# Side-chain swaps in a minibinder against phosphopantetheine adenylyltransferase

The starting design was a 78-residue minibinder modelled against a strand and neighbouring helices of phosphopantetheine adenylyltransferase from *Prochlorococcus marinus*. All structures and binding effects described here were computed, not measured.

Target sequence: MKALYPGSFDPLTFGHLDLIQRGSDLFGEVLIAVLENPSKKATFSCERRIEQIKNATKDIPGCRTIAFKGLTVDCAHENNADLILRGLRAMSDFEYELQVAHTNRSLNNQYETIFLATETHHSFLSSSVVKEVARFGGEIRHMVPEFIAKDLMKLNTN

Starting design: SLSREELIKLAKSLKGDYLALGPSPDFPHGSLIIKNSRYPDSYFERKDNETEEQKEQRVDRYLKLIDFLLKKGFIKKV

Structure prediction before any mutation:
């Protein structure tokens, strides 16, 4: 099975990596689709986000990383995906993810969305939390791979 | 293994959302949540902007997923 995992990954976190590994174990193939132009201003360029993901997933079997813009279902169709993979961290994310999945299913290129529940120790881990802790000089090395932590520290020295 | 027709019948008979809480003995690495597993009759009909071949490819994708979920034990034949 080929699972499309769409997101901004700005930056990639250990929460994302957990889902990618579990998706690889369950489905065999995970296509990580990086949104080029997210609705909010990106911290890292699309190219840098792809580099971060490729480096972090190089030892995970069946993983590939691409950029996309437009609708997730069109990306899934263009890449011959079998399903869309999403994670659930908190109850507030569930209602939003439910609306997105309903929309995707109603489109001409309908794909089913499979949710994986986030492991308990990653329930509060998000790219926004990582960025906020980094802005205030907090420790982030337990939230993201070391090279991504260095990328964030470099941005905040100015 | 179920035939194409048997998989279509199974897909149309599914009800509600499936929630697999993990980890479990069958899936020690996590949970699987399937949102809205019901496949209405319209999903197996050609859409206005779709060729018959495109419809068959889309239906085959649904049945590949249903067969996978059945083999993994997330859904059961009724």
């Amino acid at each position: 099975m080929k699972a499309l995992y769409p997101g901004s990954f700005d930056p990639l976190t250990f929460g994302h990596l957990d889902l990618i590994q579990r998706g690889s174990d369950l489905f065999g193939e995970v296509l990580i689709a990086v949104l080029e132009n997210p609705s909010k201003k990106a911290t890292f360029s699309c190219e840098r986000r792809i580099e971060q993901i490729k480096n972090a997933t190089k030892d995970i079997p069946g993983c590939r990383t691409i950029a996309f813009k437009g609708l997730t279902v069109d990306c899934a169709h263009e890449n011959n995906a079998d399903l869309i993979l999403r994670g659930l961290r908190a109850m507030s994310d569930f209602e939003y993810e439910l609306q997105v999945a309903h929309t995707n299913r109603s489109l001409n290129n309908q794909y089913e969305t499979i949710f994986l529940a986030t492991e308990t120790h990653h329930s509060f881990l998000s790219s926004s939390v990582v960025k906020e802790v980094a802005r205030f000089g907090g420790e982030i090395r337990h939230m993201v791979p070391e090279f991504i932590a260095k990328d964030l520290m470099k941005l905040n020295t100015n | 293994s179920l035939s194409r027709e048997e998989l279509i019948k199974l897909a149309k008979s599914l009800k509600g959302d499936y929630l697999a809480l993990g980890p479990s003995p069958d899936f020690p690495h996590g949970s699987l949540i399937i949102k809205n597993s019901r496949y209405p009759d319209s999903y197996f009909e050609r859409k206005d902007n779709e060729t018959e071949e495109q419809k068959e490819q889309r239906v085959d994708r649904y049945l590949k997923l249903i067969d996978f979920l059945l083999k993994k034990g997330f859904i059961k034949k009724v």

The binder's second strand paired, through the backbone of Ile33, with target Phe115. The following loop and second helix met target Arg105, while the third helix lay across target Met1, Leu26 and Asp82. Each round altered the best design so far, called the template. Residues belong to the binder unless assigned to the target.

## The pairing strand and its surroundings

Round 1 made the swap Y39K at a loop tyrosine that lay against target Glu112 and hydrogen-bonded to it. Predicted binding was essentially unchanged, and the template was kept. Lys39 found no lasting partner, suggesting that the tyrosine's contacts were dispensable.

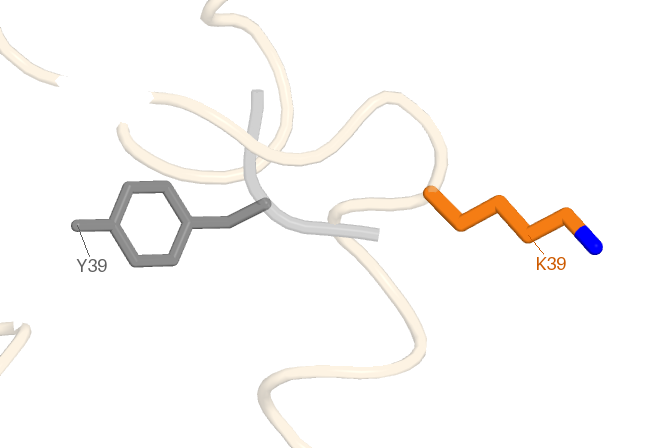
Y39K, with the old binder overlaid on the new pose, the old side chain gray and the new orange; target residues, elsewhere blue, are too distant to be drawn. Each close-up shows one of several predicted models, with close polar atoms joined by dashes; the text goes by what most predictions agree on, which may be fewer bonds.

Round 2 combined S31L, at a loop serine grazing target residues 115–117, with K64Y, at a third-helix lysine that touched target Met1 and formed a salt bridge with target Asp82. Predicted affinity was far lower. The variant could not be placed reliably; losing the charge pair was a plausible cause, but neither swap was tested alone.

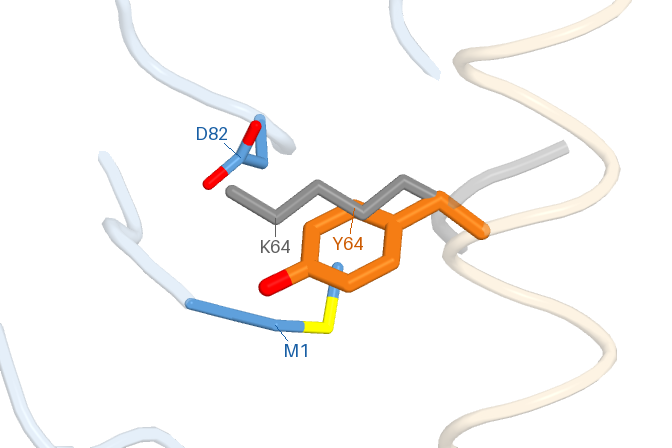
K64Y with target Met1 and Asp82.

Round 3 introduced three loop swaps, S31Q, N36P and K47N. Ser31 and Lys47 had only brushed the target, whereas the Asn36 backbone hydrogen-bonded to target Arg105. The modelled interface improved greatly, and this variant became the template. Gln31 rested on target Arg22, Leu32 gained a backbone hydrogen bond with target Ala117, and Ile34 reached target Phe94. Pro36 and Asn47 made little contact, although proline may have stiffened the loop favorably.

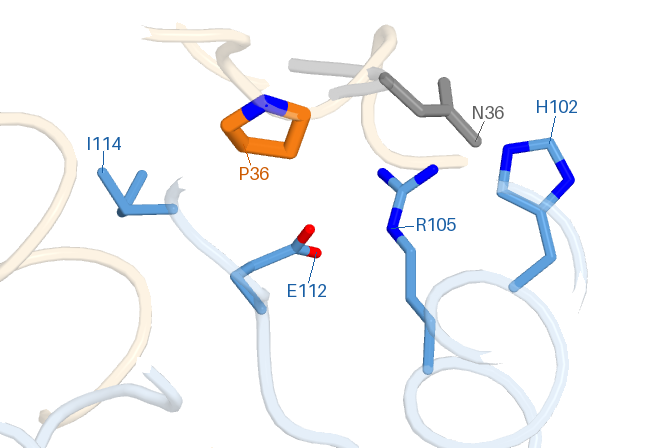
N36P with target His102, Arg105, Glu112 and Ile114.

In round 4, P40N replaced a second-helix proline at the fringe of target Arg105. The variant was predicted to bind worse. Asn40 held no contact, and the strand lost its bond to target Ala117 and its packing on target Phe94 and Leu116, so the proline probably helped indirectly by restricting the backbone.

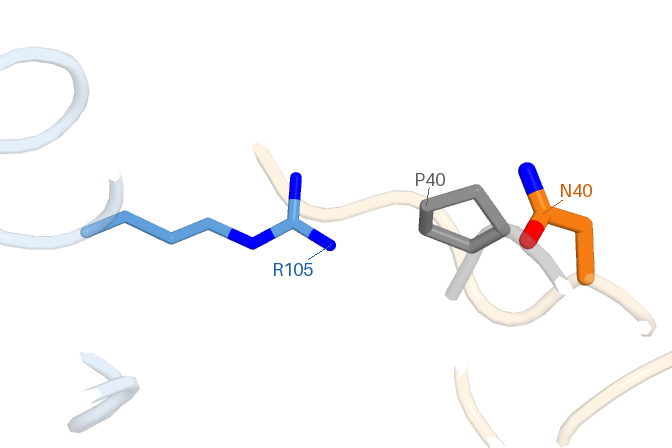
P40N with target Arg105.

Round 5 tested Q31F, N49H and F74V, at loop residues that respectively leaned on target Arg22, skimmed target Asn108 and covered target Leu26. Predicted binding was much weaker. No dependable pose emerged, leaving no contacts to explain the loss.

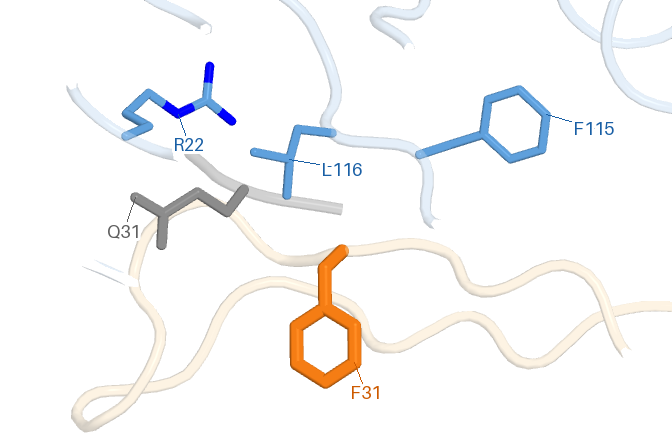
Q31F overlaid on the earlier pose, with target Arg22, Phe115 and Leu116.

Round 6 applied P36N, restoring asparagine where proline lightly touched target Arg105 and Glu112. The modelled interface deteriorated. Asn36 packed against target Arg105, but the backbone bonds to target Phe115 and Ala117 disappeared. Proline thus appeared to contribute through loop shape more than direct contact.

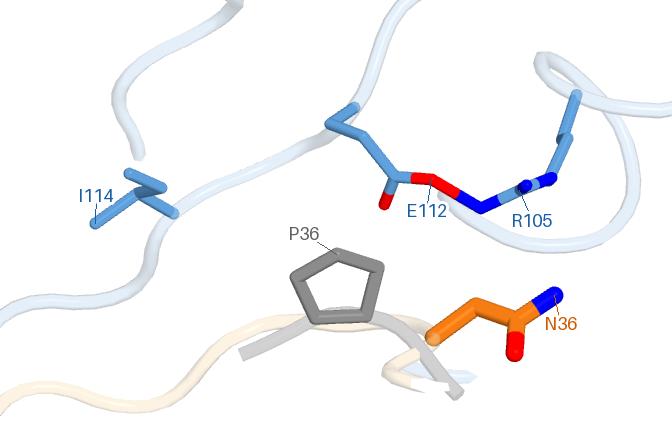
P36N with target Arg105, Glu112 and Ile114.

Round 7 brought together I34L, S37Y and K64Y. Strand residue Ile34 had paired with target Phe115 and touched target Phe94, loop residue Ser37 had grazed target Arg105, and Lys64 had bridged to target Asp82. The variant was predicted to bind far worse. Its placement was uncertain, as in round 2, and the shared K64Y was a suspect without being isolated.

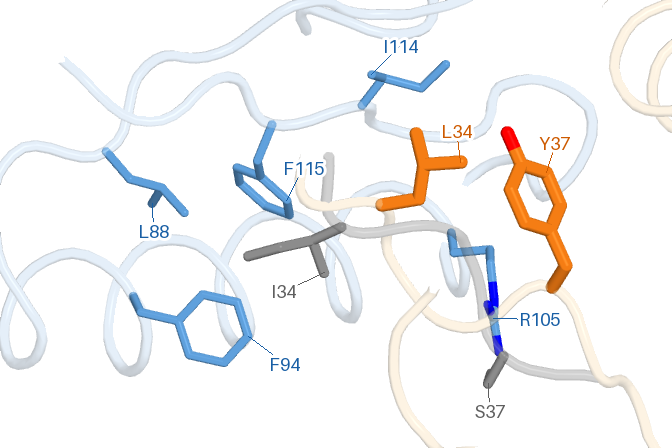
I34L and S37Y with target Leu88, Phe94, Arg105, Ile114 and Phe115.

## Aromatic contacts across the interface

In round 8, F74W enlarged the loop aromatic resting on target Leu26. Predicted affinity was lower. Trp74 kept that contact, but the strand lost its backbone bonds to target Phe115 and Ala117, suggesting that the larger ring disturbed how the binder sat.

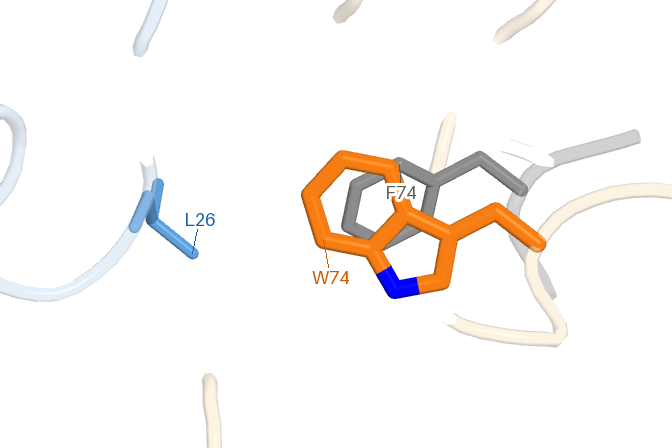
F74W with target Leu26.

Round 9 paired Y43F with F68L. Tyr43, in the second helix, had hydrogen-bonded to the backbone of target Arg105; Phe68, in the third, had covered target Met1, Leu26 and Phe27. The modelled interface deteriorated sharply. Phe43 made no stable contact, and Leu68 no longer reached target Leu26. The missing hydroxyl, the smaller hydrophobic surface or both could have been responsible.

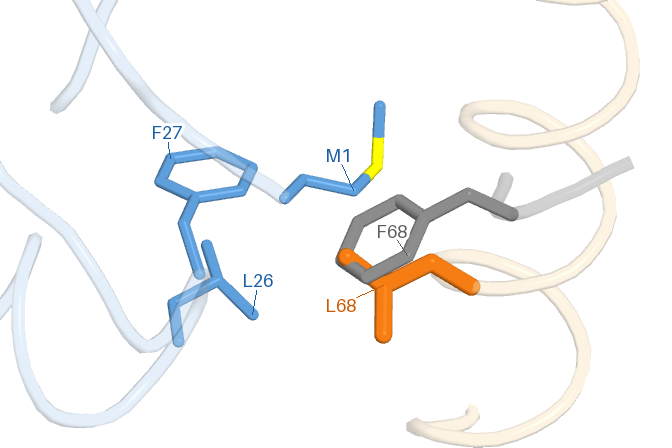
F68L with target Met1, Leu26 and Phe27.

Round 10 comprised Y43I, N47H and K72I. Tyr43 had lain against target Arg105 and Gln110, while Asn47 only skirted target Asn108 and Gln110, and third-helix Lys72 scarcely met target Leu26. Predicted binding was far weaker. The complex could not be modelled confidently, though a second large loss involving Tyr43 hinted that it mattered.

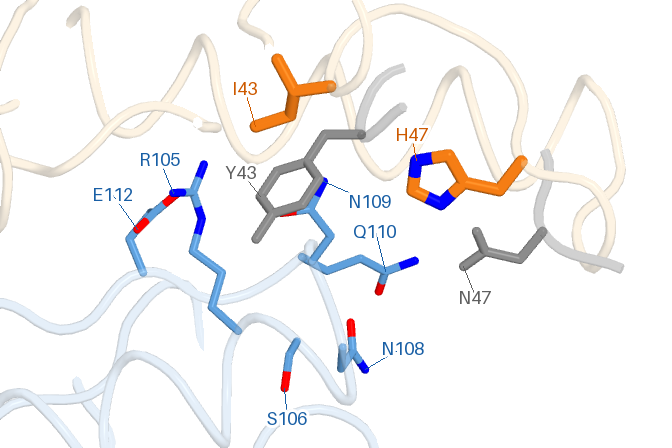
Y43I and N47H with target residues including Arg105, Asn108 and Gln110.

Round 11 made I34Y and K35F where the strand entered the loop. Ile34 had contacted target Phe94 and Phe115, and Lys35 had no consistent partner. Predicted affinity was higher, and both swaps entered the template. Tyr34 hydrogen-bonded to target Glu112 and lay against target Ile114, while Phe35 settled among target Phe94, Leu98 and Phe115. Backbone pairing with target Phe115 returned to Ile33. Covering the hydrophobic patch with a ring probably helped, although the two swaps were not separated.

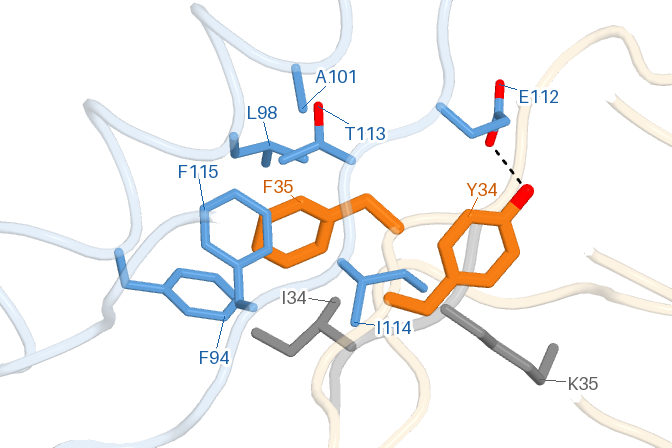
I34Y and K35F with target residues including Phe94, Leu98, Glu112 and Phe115.

## The third helix and the loops flanking the strand

Round 12 tested N47I, R61E and L65E. Asn47 had hydrogen-bonded to target Gln110. On the third helix, Arg61 had contacted target Asp82, Gln110 and Tyr111, and Leu65 target Met1, Glu112 and Ile114. The variant was predicted to bind much worse. No reliable pose was obtained, plausibly because the new carboxylates were repelled by target Asp82 and Glu112.

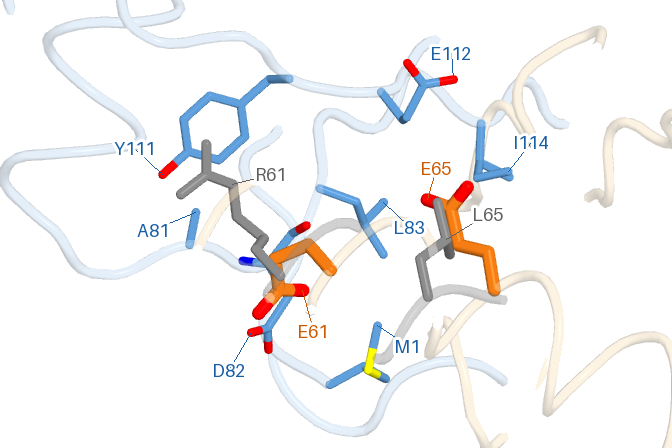
R61E and L65E overlaid on the earlier pose, with target residues including Met1, Asp82, Tyr111 and Glu112.

In round 13, F68Y and F74E changed two rings touching target Leu26, the first also spanning target Met1 and Phe27. Predicted affinity was far lower. Tyr68 hydrogen-bonded to the backbone of target Leu26 and Phe27, but the binder shifted and Phe35 lost its backbone bond to target Arg105. Glu74 remained against target Leu26; polar groups may have suited this greasy patch poorly.

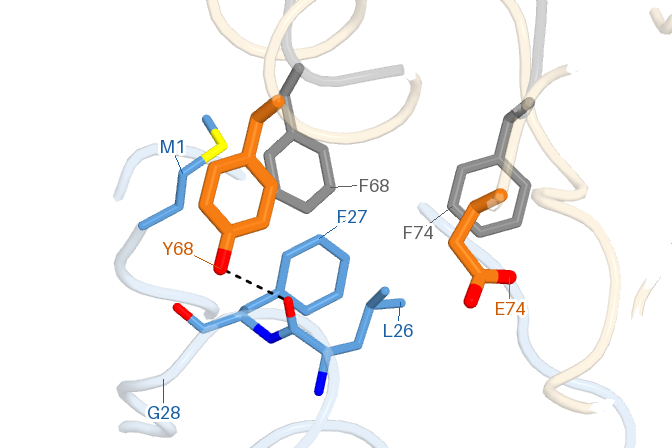
F68Y and F74E with target Met1, Leu26, Phe27 and Gly28.

Round 14 combined I33S, Y43N and L65I. Ile33 had rested on target Leu88, Tyr43 on target Arg105 and Glu112, and Leu65 on target Met1, Glu112 and Ile114. The modelled interface deteriorated greatly. Ser33 preserved strand pairing but left target Leu88, Asn43 disengaged, and Ile65 met target Leu83 and Glu112. Reduced packing at several sites was the likely cost.

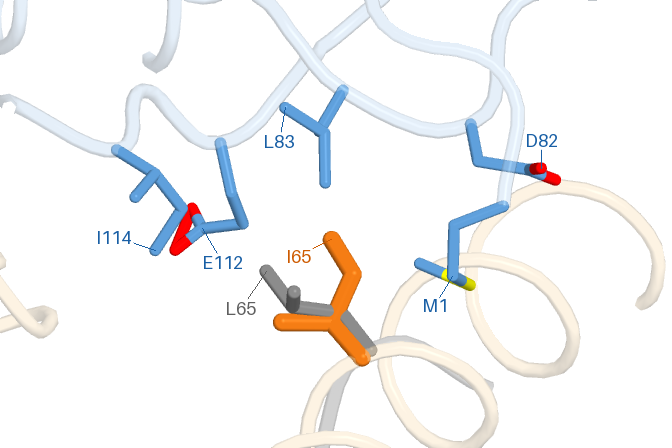
L65I with target Met1, Asp82, Leu83, Glu112 and Ile114.

Round 15 repeated P36N on the newer template, where proline brushed target His102 and Arg105. Predicted binding was weaker. Asn36 hardly touched the target, and Asn47 and Arg58 lost hydrogen bonds to target Gln110, again implying an indirect, shape-setting role for proline.

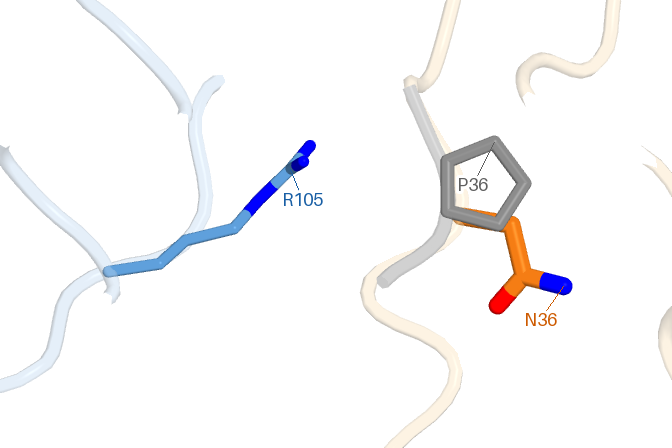
P36N with target Arg105.

In round 16, G30E gave a side chain to a loop glycine just within reach of target Arg22. The variant was predicted to bind better and became the template. Glu30 formed a salt bridge with that arginine and lay against target Leu26, while binder Phe27 gained contact with target Asp25. The charge pair apparently outweighed contacts lost elsewhere.

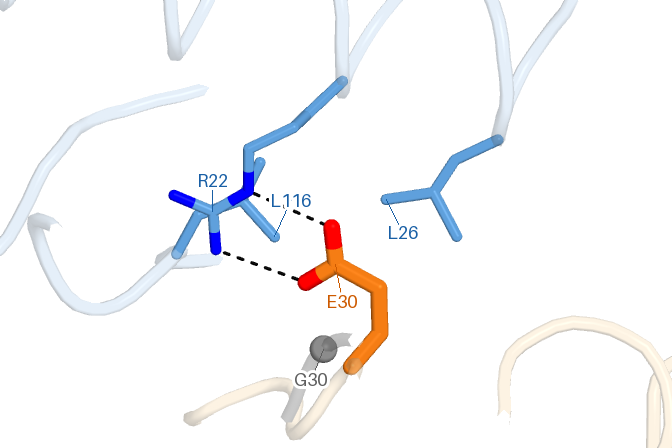
G30E with target Arg22, Leu26 and Leu116.

Round 17 made R61K at the arginine that lay against target Asp82 and Tyr111 and bonded to the backbone of target Gln110. Predicted affinity was about the same, so the template stood. Lys61 kept the positive charge and hydrogen-bonded to target Tyr111, seemingly an even exchange.

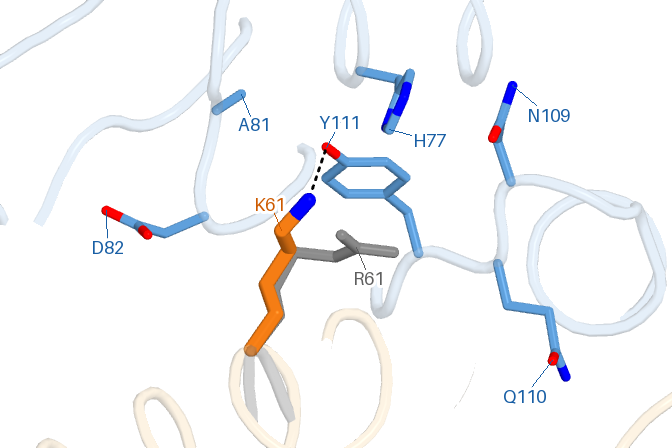
R61K with target residues including Asp82, Gln110 and Tyr111.

Round 18 tested R61I, replacing the same arginine with a branched hydrophobic residue. Predicted binding held level, and the swap was not retained. Ile61 packed against target Asp82 and Gln110, suggesting that this position did not require a positive charge.

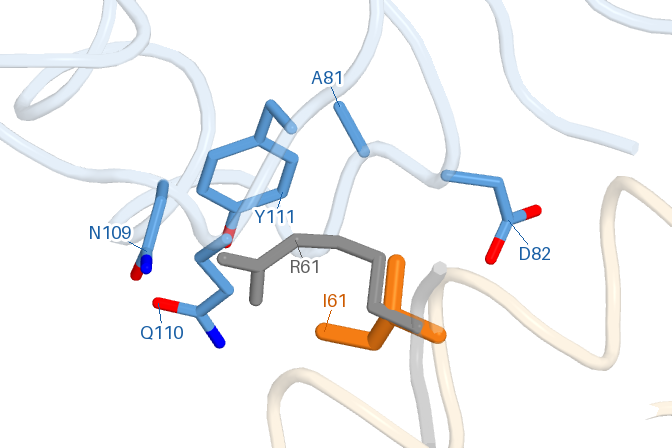
R61I with target residues including Asp82, Gln110 and Tyr111.

## The interface as a whole

The best design was the round 16 variant, carrying G30E, S31Q, I34Y, K35F, N36P and K47N. It was predicted to bind far better than the start, with a confidently modelled interface.

Final design: SLSREELIKLAKSLKGDYLALGPSPDFPHEQLIYFPSRYPDSYFERNDNETEEQKEQRVDRYLKLIDFLLKKGFIKKV

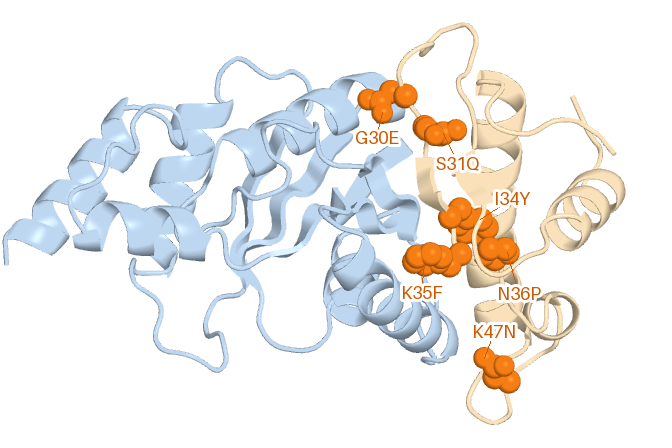
The final complex, with the target pale blue, the binder pale orange and side chains differing from the start as orange spheres.

The predictions favored a strand paired with target Phe115, carrying hydrophobic Ile33 against target Leu88. They also favored, as a pair, Tyr34 beside target Glu112 and Phe35 on the patch around target Phe94 and Leu98. Single swaps supported glutamate at position 30 opposite target Arg22, prolines at 36 and 40, and phenylalanine over tryptophan at 74.

Combined swaps argued less directly for keeping Tyr43 on target Arg105, Lys64 opposite target Asp82, and nonpolar Leu65 and Phe68 over target Met1. Positions 39 and 61 tolerated the single swaps tried. The changes to avoid, on these predictions, were replacing those prolines, adding acids near target Asp82 and Glu112, and making the rings at 68 and 74 smaller or more polar.